# Mutating a helical minibinder against a Photobacterium membrane protein

A tryptophan sat on a loop of the target, a putative membrane protein from Photobacterium, offering a broad aromatic surface among small nonpolar residues and charged side chains. The sequence used here may represent just one domain of that protein.

Target sequence: MVPASDLELSFTGDCWIDIRDANGKRLDTGIKKAGDVLKLDGAEPFKVVLGAPGVVTMSYQGKPVDLSRYPAGKVARLKLPQ

Starting minibinder, 82 residues: SKISERALQRVIDEIFERYKDDDEEFEENADEIFDELLERAKRLAREEGLGDMSDMEILRITMKMMAELTRRQDEAAARRRQ

Predicted complex (target, then binder):
């Protein structure tokens, strides 16, 4: 039985990401494609950069993260927890 | 209604030359590099008379530049390990 991940992301299109934990460890970076799913764990807080937030669904500790405040076509930069 | 490929390649070359010998620094600065590419794409659009390009188009071009820059950096890093 695998515990739920700290961060989960899924993508419906191309999106560059850079996700790091509190220790500066790179959890994932690069261009993700439609259908990709990421399950990431690390030391909080997480620094999350999403090149195309409009194609991303993200949850933190099983709770959805509201990305609707980020305009389409703009980079989203956020820390979790906020 | 398109930034010239030659202009894009010059930006990629300039950034690549800055980091080609230090893959750890490239990785540590990935989101700053992406932001620089984004700002350089905006500047090029203005300089080439394309100042009304949408944010989505600029972001797509930025992701293409980042993908190419990353590919070159990965090749350079692999050569250093031989």
């Amino acid at each position: 039985m695998v515990p739920a991940s700290d961060l989960e992301l899924s993508f419906t299109g191309d999106c560059w990401i850079d996700i790091r934990d509190a220790n500066g460890k790179r959890l994932d970076t690069g261009i993700k494609k439609a259908g990709d799913v990421l399950k990431l764990d690390g030391a909080e807080p997480f620094k999350v950069v999403l090149g195309a937030p409009g194609v991303v669904t993200m949850s933190y500790q099983g709770k959805p993260v509201d990305l609707s405040r980020y305009p389409a076509g703009k980079v989203a930069r956020l820390k979790l927890p906020q | 209604s398109k930034i010239s490929e030659r202009a894009l390649q010059r930006v990629i070359d300039e950034i690549f030359e800055r980091y080609k010998d230090d893959d750890e620094e490239f990785e540590e600065n990935a989101d700053e590099i992406f932001d620089e590419l984004l700002e350089r794409a905006k500047r090029l659009a203005r300089e080439e008379g394309l100042g009304d390009m949408s944010d989505m188009e600029i972001l797509r071009i930025t992701m293409k530049m980042m993908a190419e820059l990353t590919r070159r950096q990965d090749e350079a890093a692999a050569r250093r390990r031989q």

All structures and binding outcomes below were computational predictions, and none was measured.

The binder initially surrounded this tryptophan, target W16, with A30 and F34 from helix 2 and M63 and M66 from helix 3. Binder E27, D31 and D35 formed salt bridges with target R26, K47 and R77, respectively. A script chose the mutations, and each design was built on and compared with the best one so far, called the baseline. Mutations always refer to the binder.

## Design 1: E28P+D35Y

E28P+D35Y came out behind in the prediction and yielded no reliable bound structure. On helix 2, E28 had only grazed target R20, while D35 had paired with target R77. Tyrosine could not supply that negative charge, and proline tends to disrupt helices, so either mutation might have been responsible. The starting design remained the baseline.

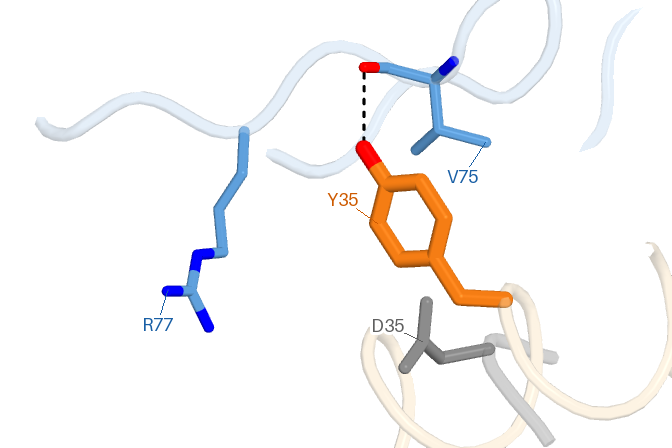
D35Y beside target V75 and R77, with the old side chain in gray, the new one in orange and target residues in blue. Only one of the repeated predictions is pictured each time, with dashes for its possible hydrogen bonds; the text goes by what most predictions agree on, which may be fewer bonds.

## Design 2: D55E+A67S

D55E+A67S was predicted to be tolerated, with essentially no change. On helix 3, the longer glutamate formed a salt bridge with target K74, which aspartate had scarcely reached. Meanwhile, polar S67 lost most of alanine's packing against target I31. The effects may have cancelled, or both may have been small. Neither mutation was kept.

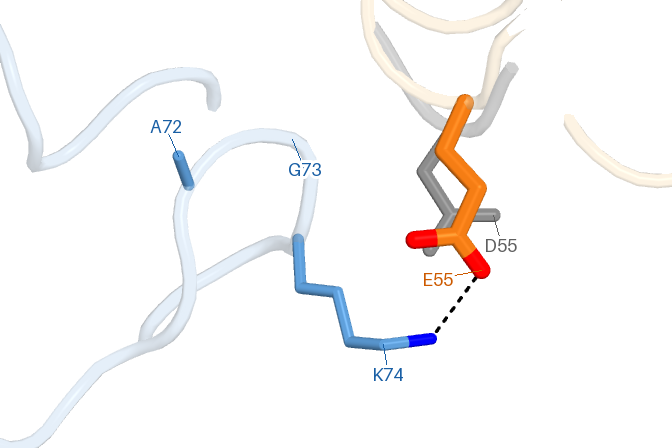
D55E near target A72, G73 and K74.

## Design 3: A30L+L59K

A30L+L59K outperformed the baseline in silico. A30 had packed only against target W16, whereas leucine also reached D18 and V49 on the target's strands. K59 gave up leucine's packing on target G51 and A52 and merely brushed G73.

The binder also shifted: its D74 gained a salt bridge with target R26, while its D31 lost the one with K47. Fuller nonpolar packing at position 30 was a plausible source of the gain, although the mutations were not tested separately. Both entered the baseline.

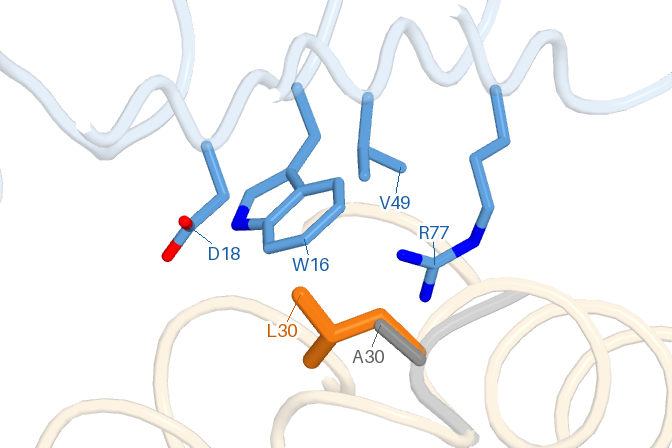
A30L with target W16, D18, V49 and R77, the old binder superimposed on the new pose.

## Design 4: E28W+L30R

Predicted affinity decreased sharply with E28W+L30R, and the binder could not be placed with confidence. E28 had been making a backbone hydrogen bond with target R77. Tryptophan added bulk there, while arginine put a positive charge where L30 had rested on W16 and V49, probably a poor match for those nonpolar target residues. The baseline stood.

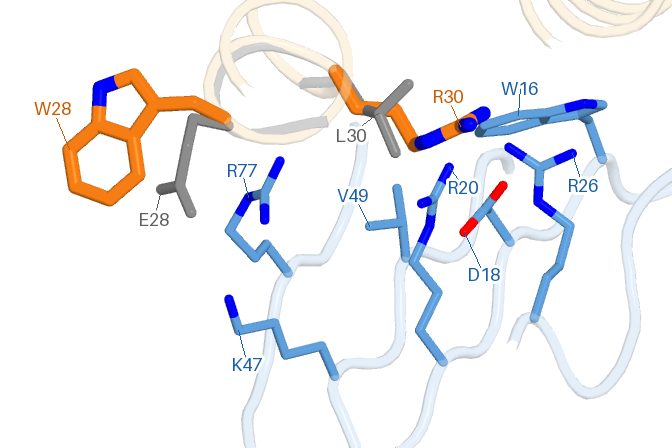
E28W+L30R laid onto the earlier pose, among target W16, D18, R20, V49 and R77.

## Design 5: E28I+K59D

E28I+K59D produced a large predicted loss, again without a dependable pose. Isoleucine removed a negative charge near target R77, and β-branched residues suit helices less well than glutamate. Aspartate, also a weak helix former, replaced a lysine that had hardly touched target G73. The old contacts did not reveal which mattered, and both were dropped.

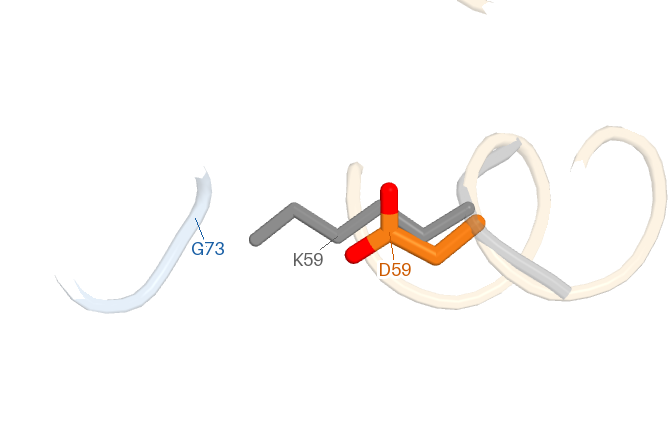
K59D near target G73, with the variant overlaid on the earlier pose.

## Design 6: E27A+K59L

E27A+K59L came out far ahead in the prediction. A27 still packed on target R20, though the backbone hydrogen bond between E27 and target R77 disappeared. The restored L59 made only light contact with target G51 and A52.

These contacts did little to explain so large a gain. Possibly a compact, helix-favoring alanine fitted well beside R20, or leucine suited the uncharged loop surface better than lysine. This became the baseline, differing from the start by E27A+A30L.

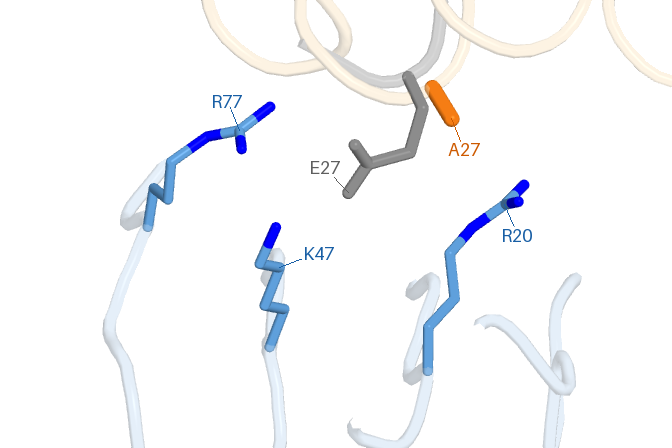
E27A with target R20, K47 and R77.

## Design 7: N29L+L30Y

N29L+L30Y was predicted to be highly damaging, and no trustworthy complex emerged. N29 had made no consistent target contact, whereas L30 had been seated against target W16, D18 and V49. A rigid aromatic ring may have fitted that spot poorly, although N29L could also have affected the binder itself. Neither was retained.

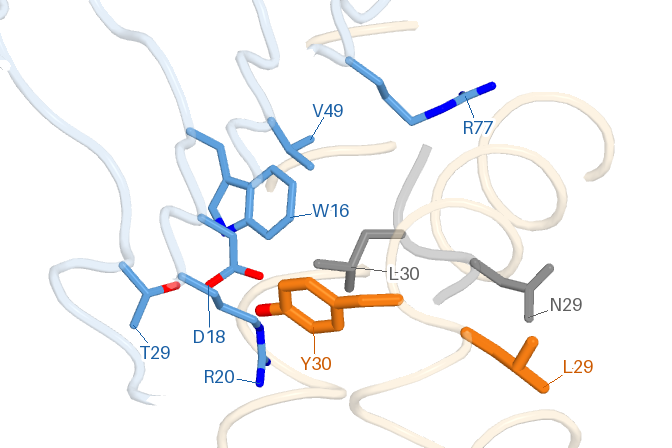
N29L+L30Y near target W16, D18, R20, T29, V49 and R77.

## Design 8: E28D+L30N

E28D+L30N underperformed badly in silico. N30 kept contact with target W16 and hydrogen-bonded to T29, but lost leucine's packing on D18 and V49. D28 exchanged a backbone hydrogen bond with target R77 for a salt bridge with R20.

In the shifted pose, binder D31, D35 and D55 gained salt bridges, while A27 and D31 lost packing. The new charge pairs apparently could not compensate, perhaps because water competes for exposed charges. The baseline was unchanged.

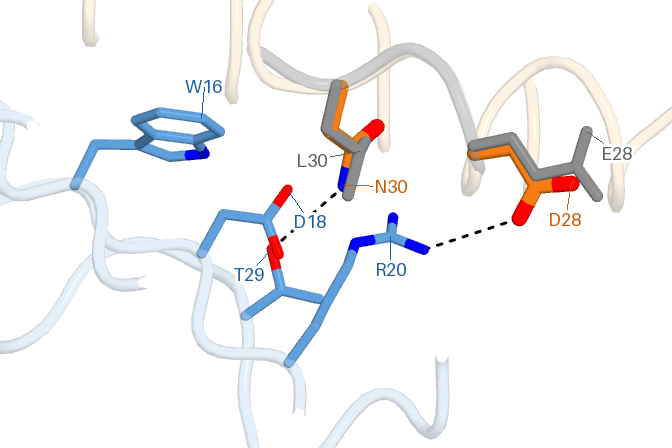
E28D+L30N with target W16, D18, R20 and T29, the old binder aligned onto the new pose.

## Design 9: A27M+D31L

A large predicted loss followed A27M+D31L. M27 extended alanine's packing from target R20 to R26 and gained a backbone hydrogen bond with R20. L31 packed on target V75 and R77 as aspartate had, but could not form its salt bridge with R77.

Binder L59 and M63 gained packing on target A52, but L30 lost V49 and M63 lost I31. The missing charge pair and the disturbed packing might both have contributed. The pair was discarded.

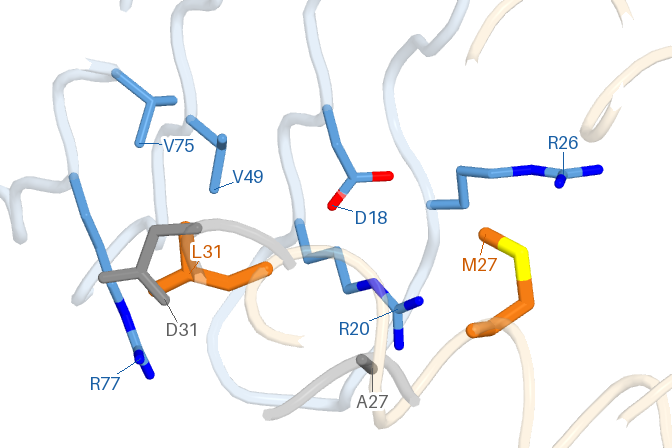
A27M+D31L among target D18, R20, R26, V49, V75 and R77.

## Design 10: A27W+D35Y

With A27W+D35Y, predicted affinity fell steeply. W27 spread over target D18, R20 and V49, and Y35 packed on target K74, which aspartate had only skimmed. Binder F34, however, lost contact with target G51. The larger rings may have kept helix 2 from seating closely, and neither was carried forward.

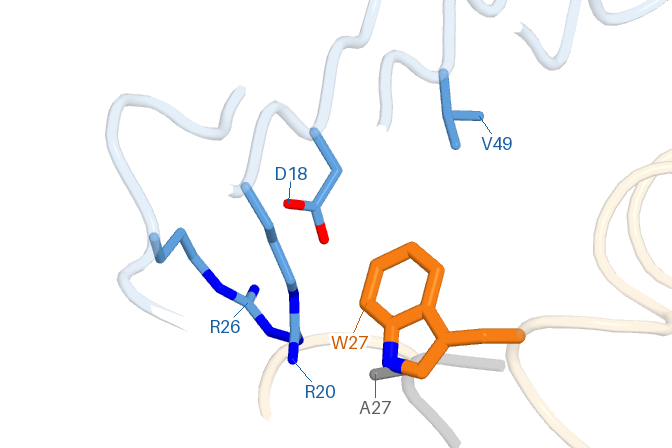
A27W against target D18, R20, R26 and V49.

## Design 11: L30Y+D74E

L30Y+D74E finished far behind the baseline in the prediction. Y30 packed on target W16 and D18 and added a hydrogen bond to D18, but lost V49. On helix 3, E74 preserved the salt bridge with target R26. Elsewhere, binder D31 lost target V75, and binder M63 traded I31 for A52.

With design 7, this suggested that tyrosine was a poor substitute for L30, though it was never tested alone. The baseline was retained.

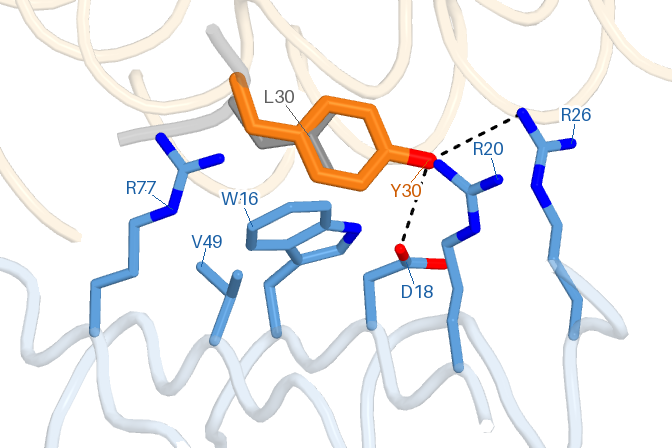
L30Y with target W16, D18, R20, R26, V49 and R77.

## Design 12: D31Y+T70L

D31Y+T70L was predicted to be severely damaging and left the binding pose uncertain. D31 had packed on target V75 and R77 and paired with the arginine's charge, while T70 on helix 3 had only brushed target W16 and R26. As in design 9, removing the acid at position 31 was a likely cost. Both mutations were set aside.

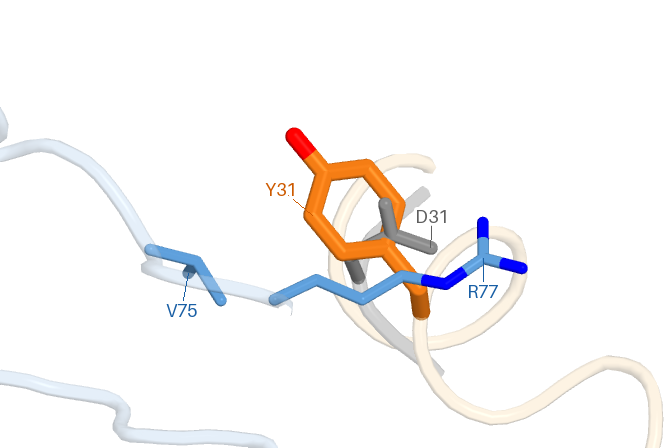
D31Y beside target V75 and R77.

## Design 13: L38F+D74E

L38F+D74E brought a large decrease in predicted affinity. F38 on helix 2 grazed target G73 just as leucine had, and E74 maintained aspartate's salt bridge with target R26. The contacts did not explain the loss, so even an apparently conservative pair could be costly. It was not kept.

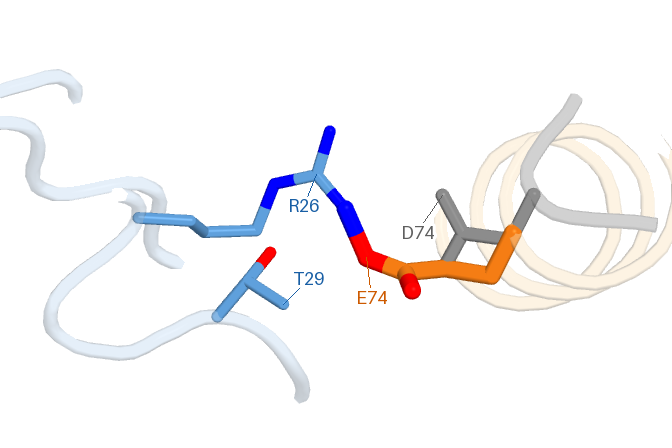
D74E near target R26 and T29.

## Design 14: M63G+D74Y

M63G+D74Y fell far short in silico, with no convincing bound arrangement. M63 had covered target D14, C15, W16 and I31, and glycine left no side chain to do so while also making helix 3 more flexible. Tyrosine removed the charge that had paired with target R26. Either could have accounted for the result, and the baseline stayed.

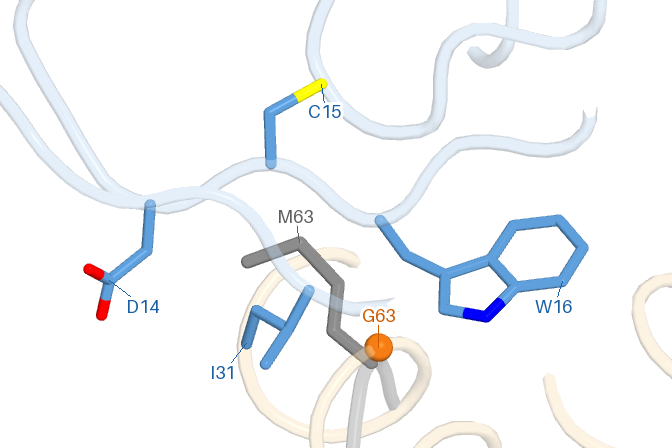
M63G with target D14, C15, W16 and I31.

## Design 15: A27G+K64M

The prediction put A27G+K64M far behind. Alanine had packed on target R20, but glycine barely met R20 and K47. On helix 3, M64 remained as marginal to target I31 as lysine had been. Losing alanine's methyl group may have weakened both the packing and the helix. Neither mutation was adopted.

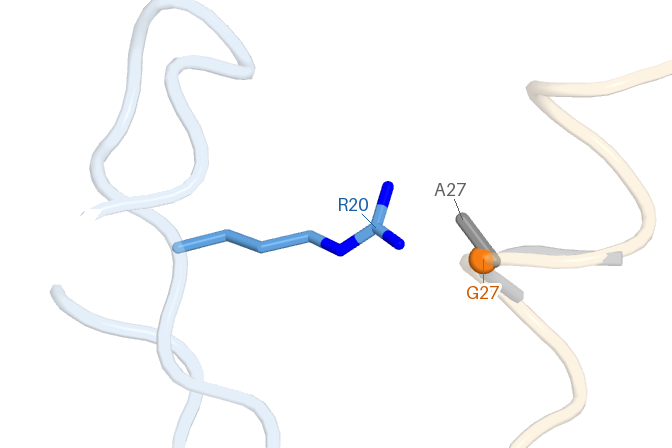
A27G beside target R20.

## Design 16: L38F+L59Y

L38F+L59Y registered a heavy predicted loss. Whereas L59 had lightly touched target G51 and A52, Y59 packed on G73 and hydrogen-bonded to the backbone of G73 and K74. F38 lost even leucine's faint contact with G73. Its presence in design 13 as well made L38F a suspect, though the cause remained unclear. The baseline held.

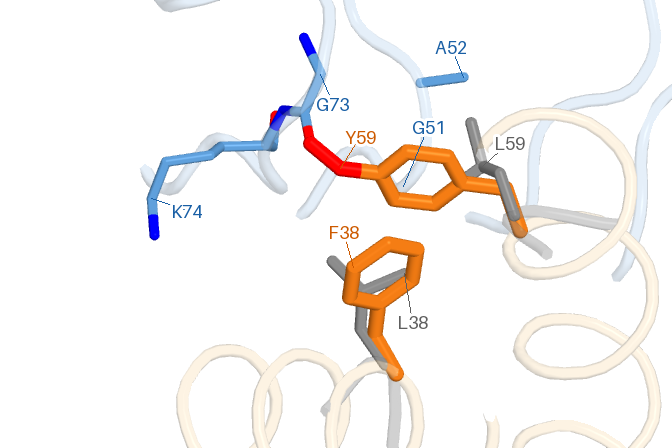
L38F+L59Y around target G51, A52, G73 and K74.

## Design 17: E28D+F34Q

E28D+F34Q underperformed by a wide margin in silico, and no well-defined pose was found. F34 had lain against target W16, G51 and V75, a nonpolar surface that glutamine would probably cover poorly. E28D shortened the residue that had made a backbone hydrogen bond with target R77 and, as in design 8, may have contributed. Both were rejected.

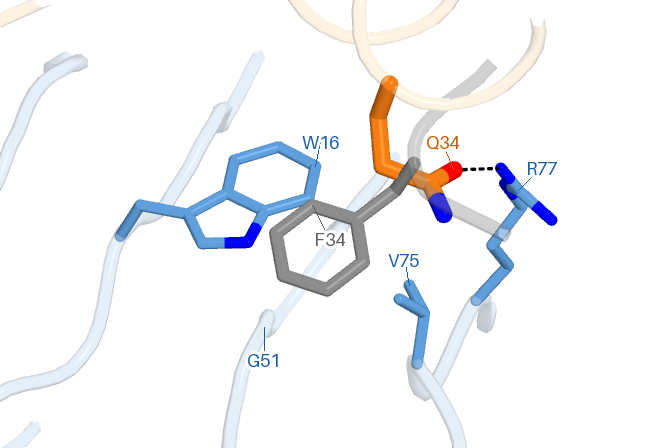
F34Q among target W16, G51, V75 and R77.

## Design 18: D35E+L38Q

D35E+L38Q was predicted to be advantageous. D35 had barely reached target K74 and V75, whereas the longer glutamate packed on V75 while staying acidic. Q38 replaced leucine's glancing contact with a hydrogen bond to the backbone of target G73. An exposed loop backbone plausibly suited a flexible amide, although the credit could not be divided between the mutations. Both were kept.

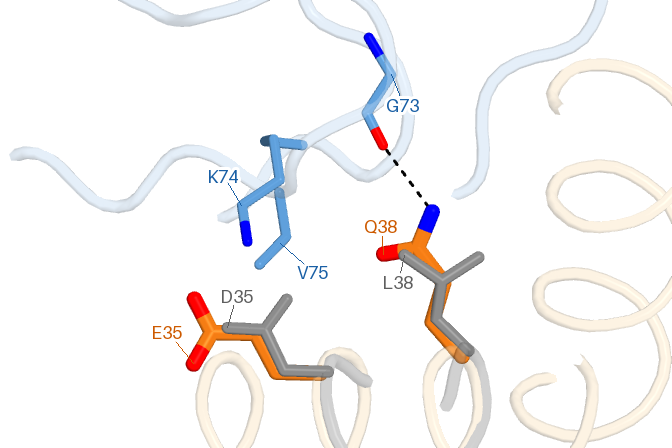
D35E+L38Q with target G73, K74 and V75.

## The resulting binder

Design 18 was the best overall, with a confidently modelled interface and a large predicted gain over the start. It carried E27A+A30L+D35E+L38Q, position 59 having returned to leucine.

Final sequence: SKISERALQRVIDEIFERYKDDDEEFAENLDEIFEELQERAKRLAREEGLGDMSDMEILRITMKMMAELTRRQDEAAARRRQ

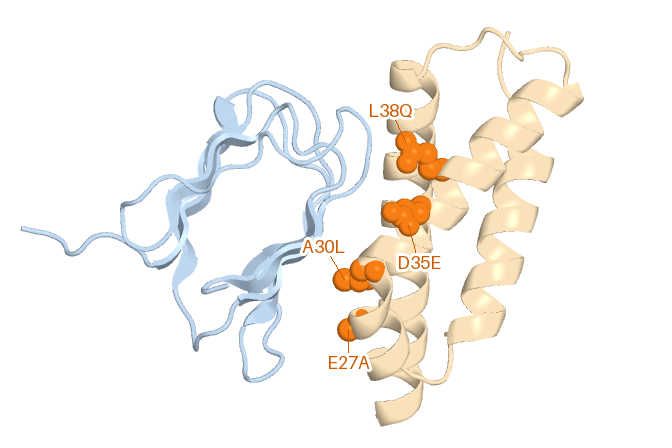
The whole final complex, with the target in pale blue, the binder in pale orange and side chains that differ from the start as orange spheres.

## What this target wants from a binder

The predictions favored nonpolar packing around target W16. Binder L30 extended that packing to D18 and V49, F34 to G51 and V75, and M63 to D14, C15 and I31. Binder M66 also lay against W16, and A67 against I31.

Around this center, they favored binder acids facing target bases: D31 with R77, D74 with R26 and, in the final model, E28 with K47. Alanine suited position 27 beside target R20, while glutamate at 35 and glutamine at 38 together engaged target V75 and the G73 backbone.

Because mutations came in pairs, the warnings about single positions remain inferences. The predictions argued against arginine, asparagine or tyrosine at 30, glycine or bulky residues at 27, aromatic rings at 35 or 38, aspartate or tyrosine at 59, and replacing E28, D31, F34, M63 or D74 with the residues tried. Above all, they favored preserving the close fit around W16 and V49 over adding hydrogen bonds or salt bridges at its expense.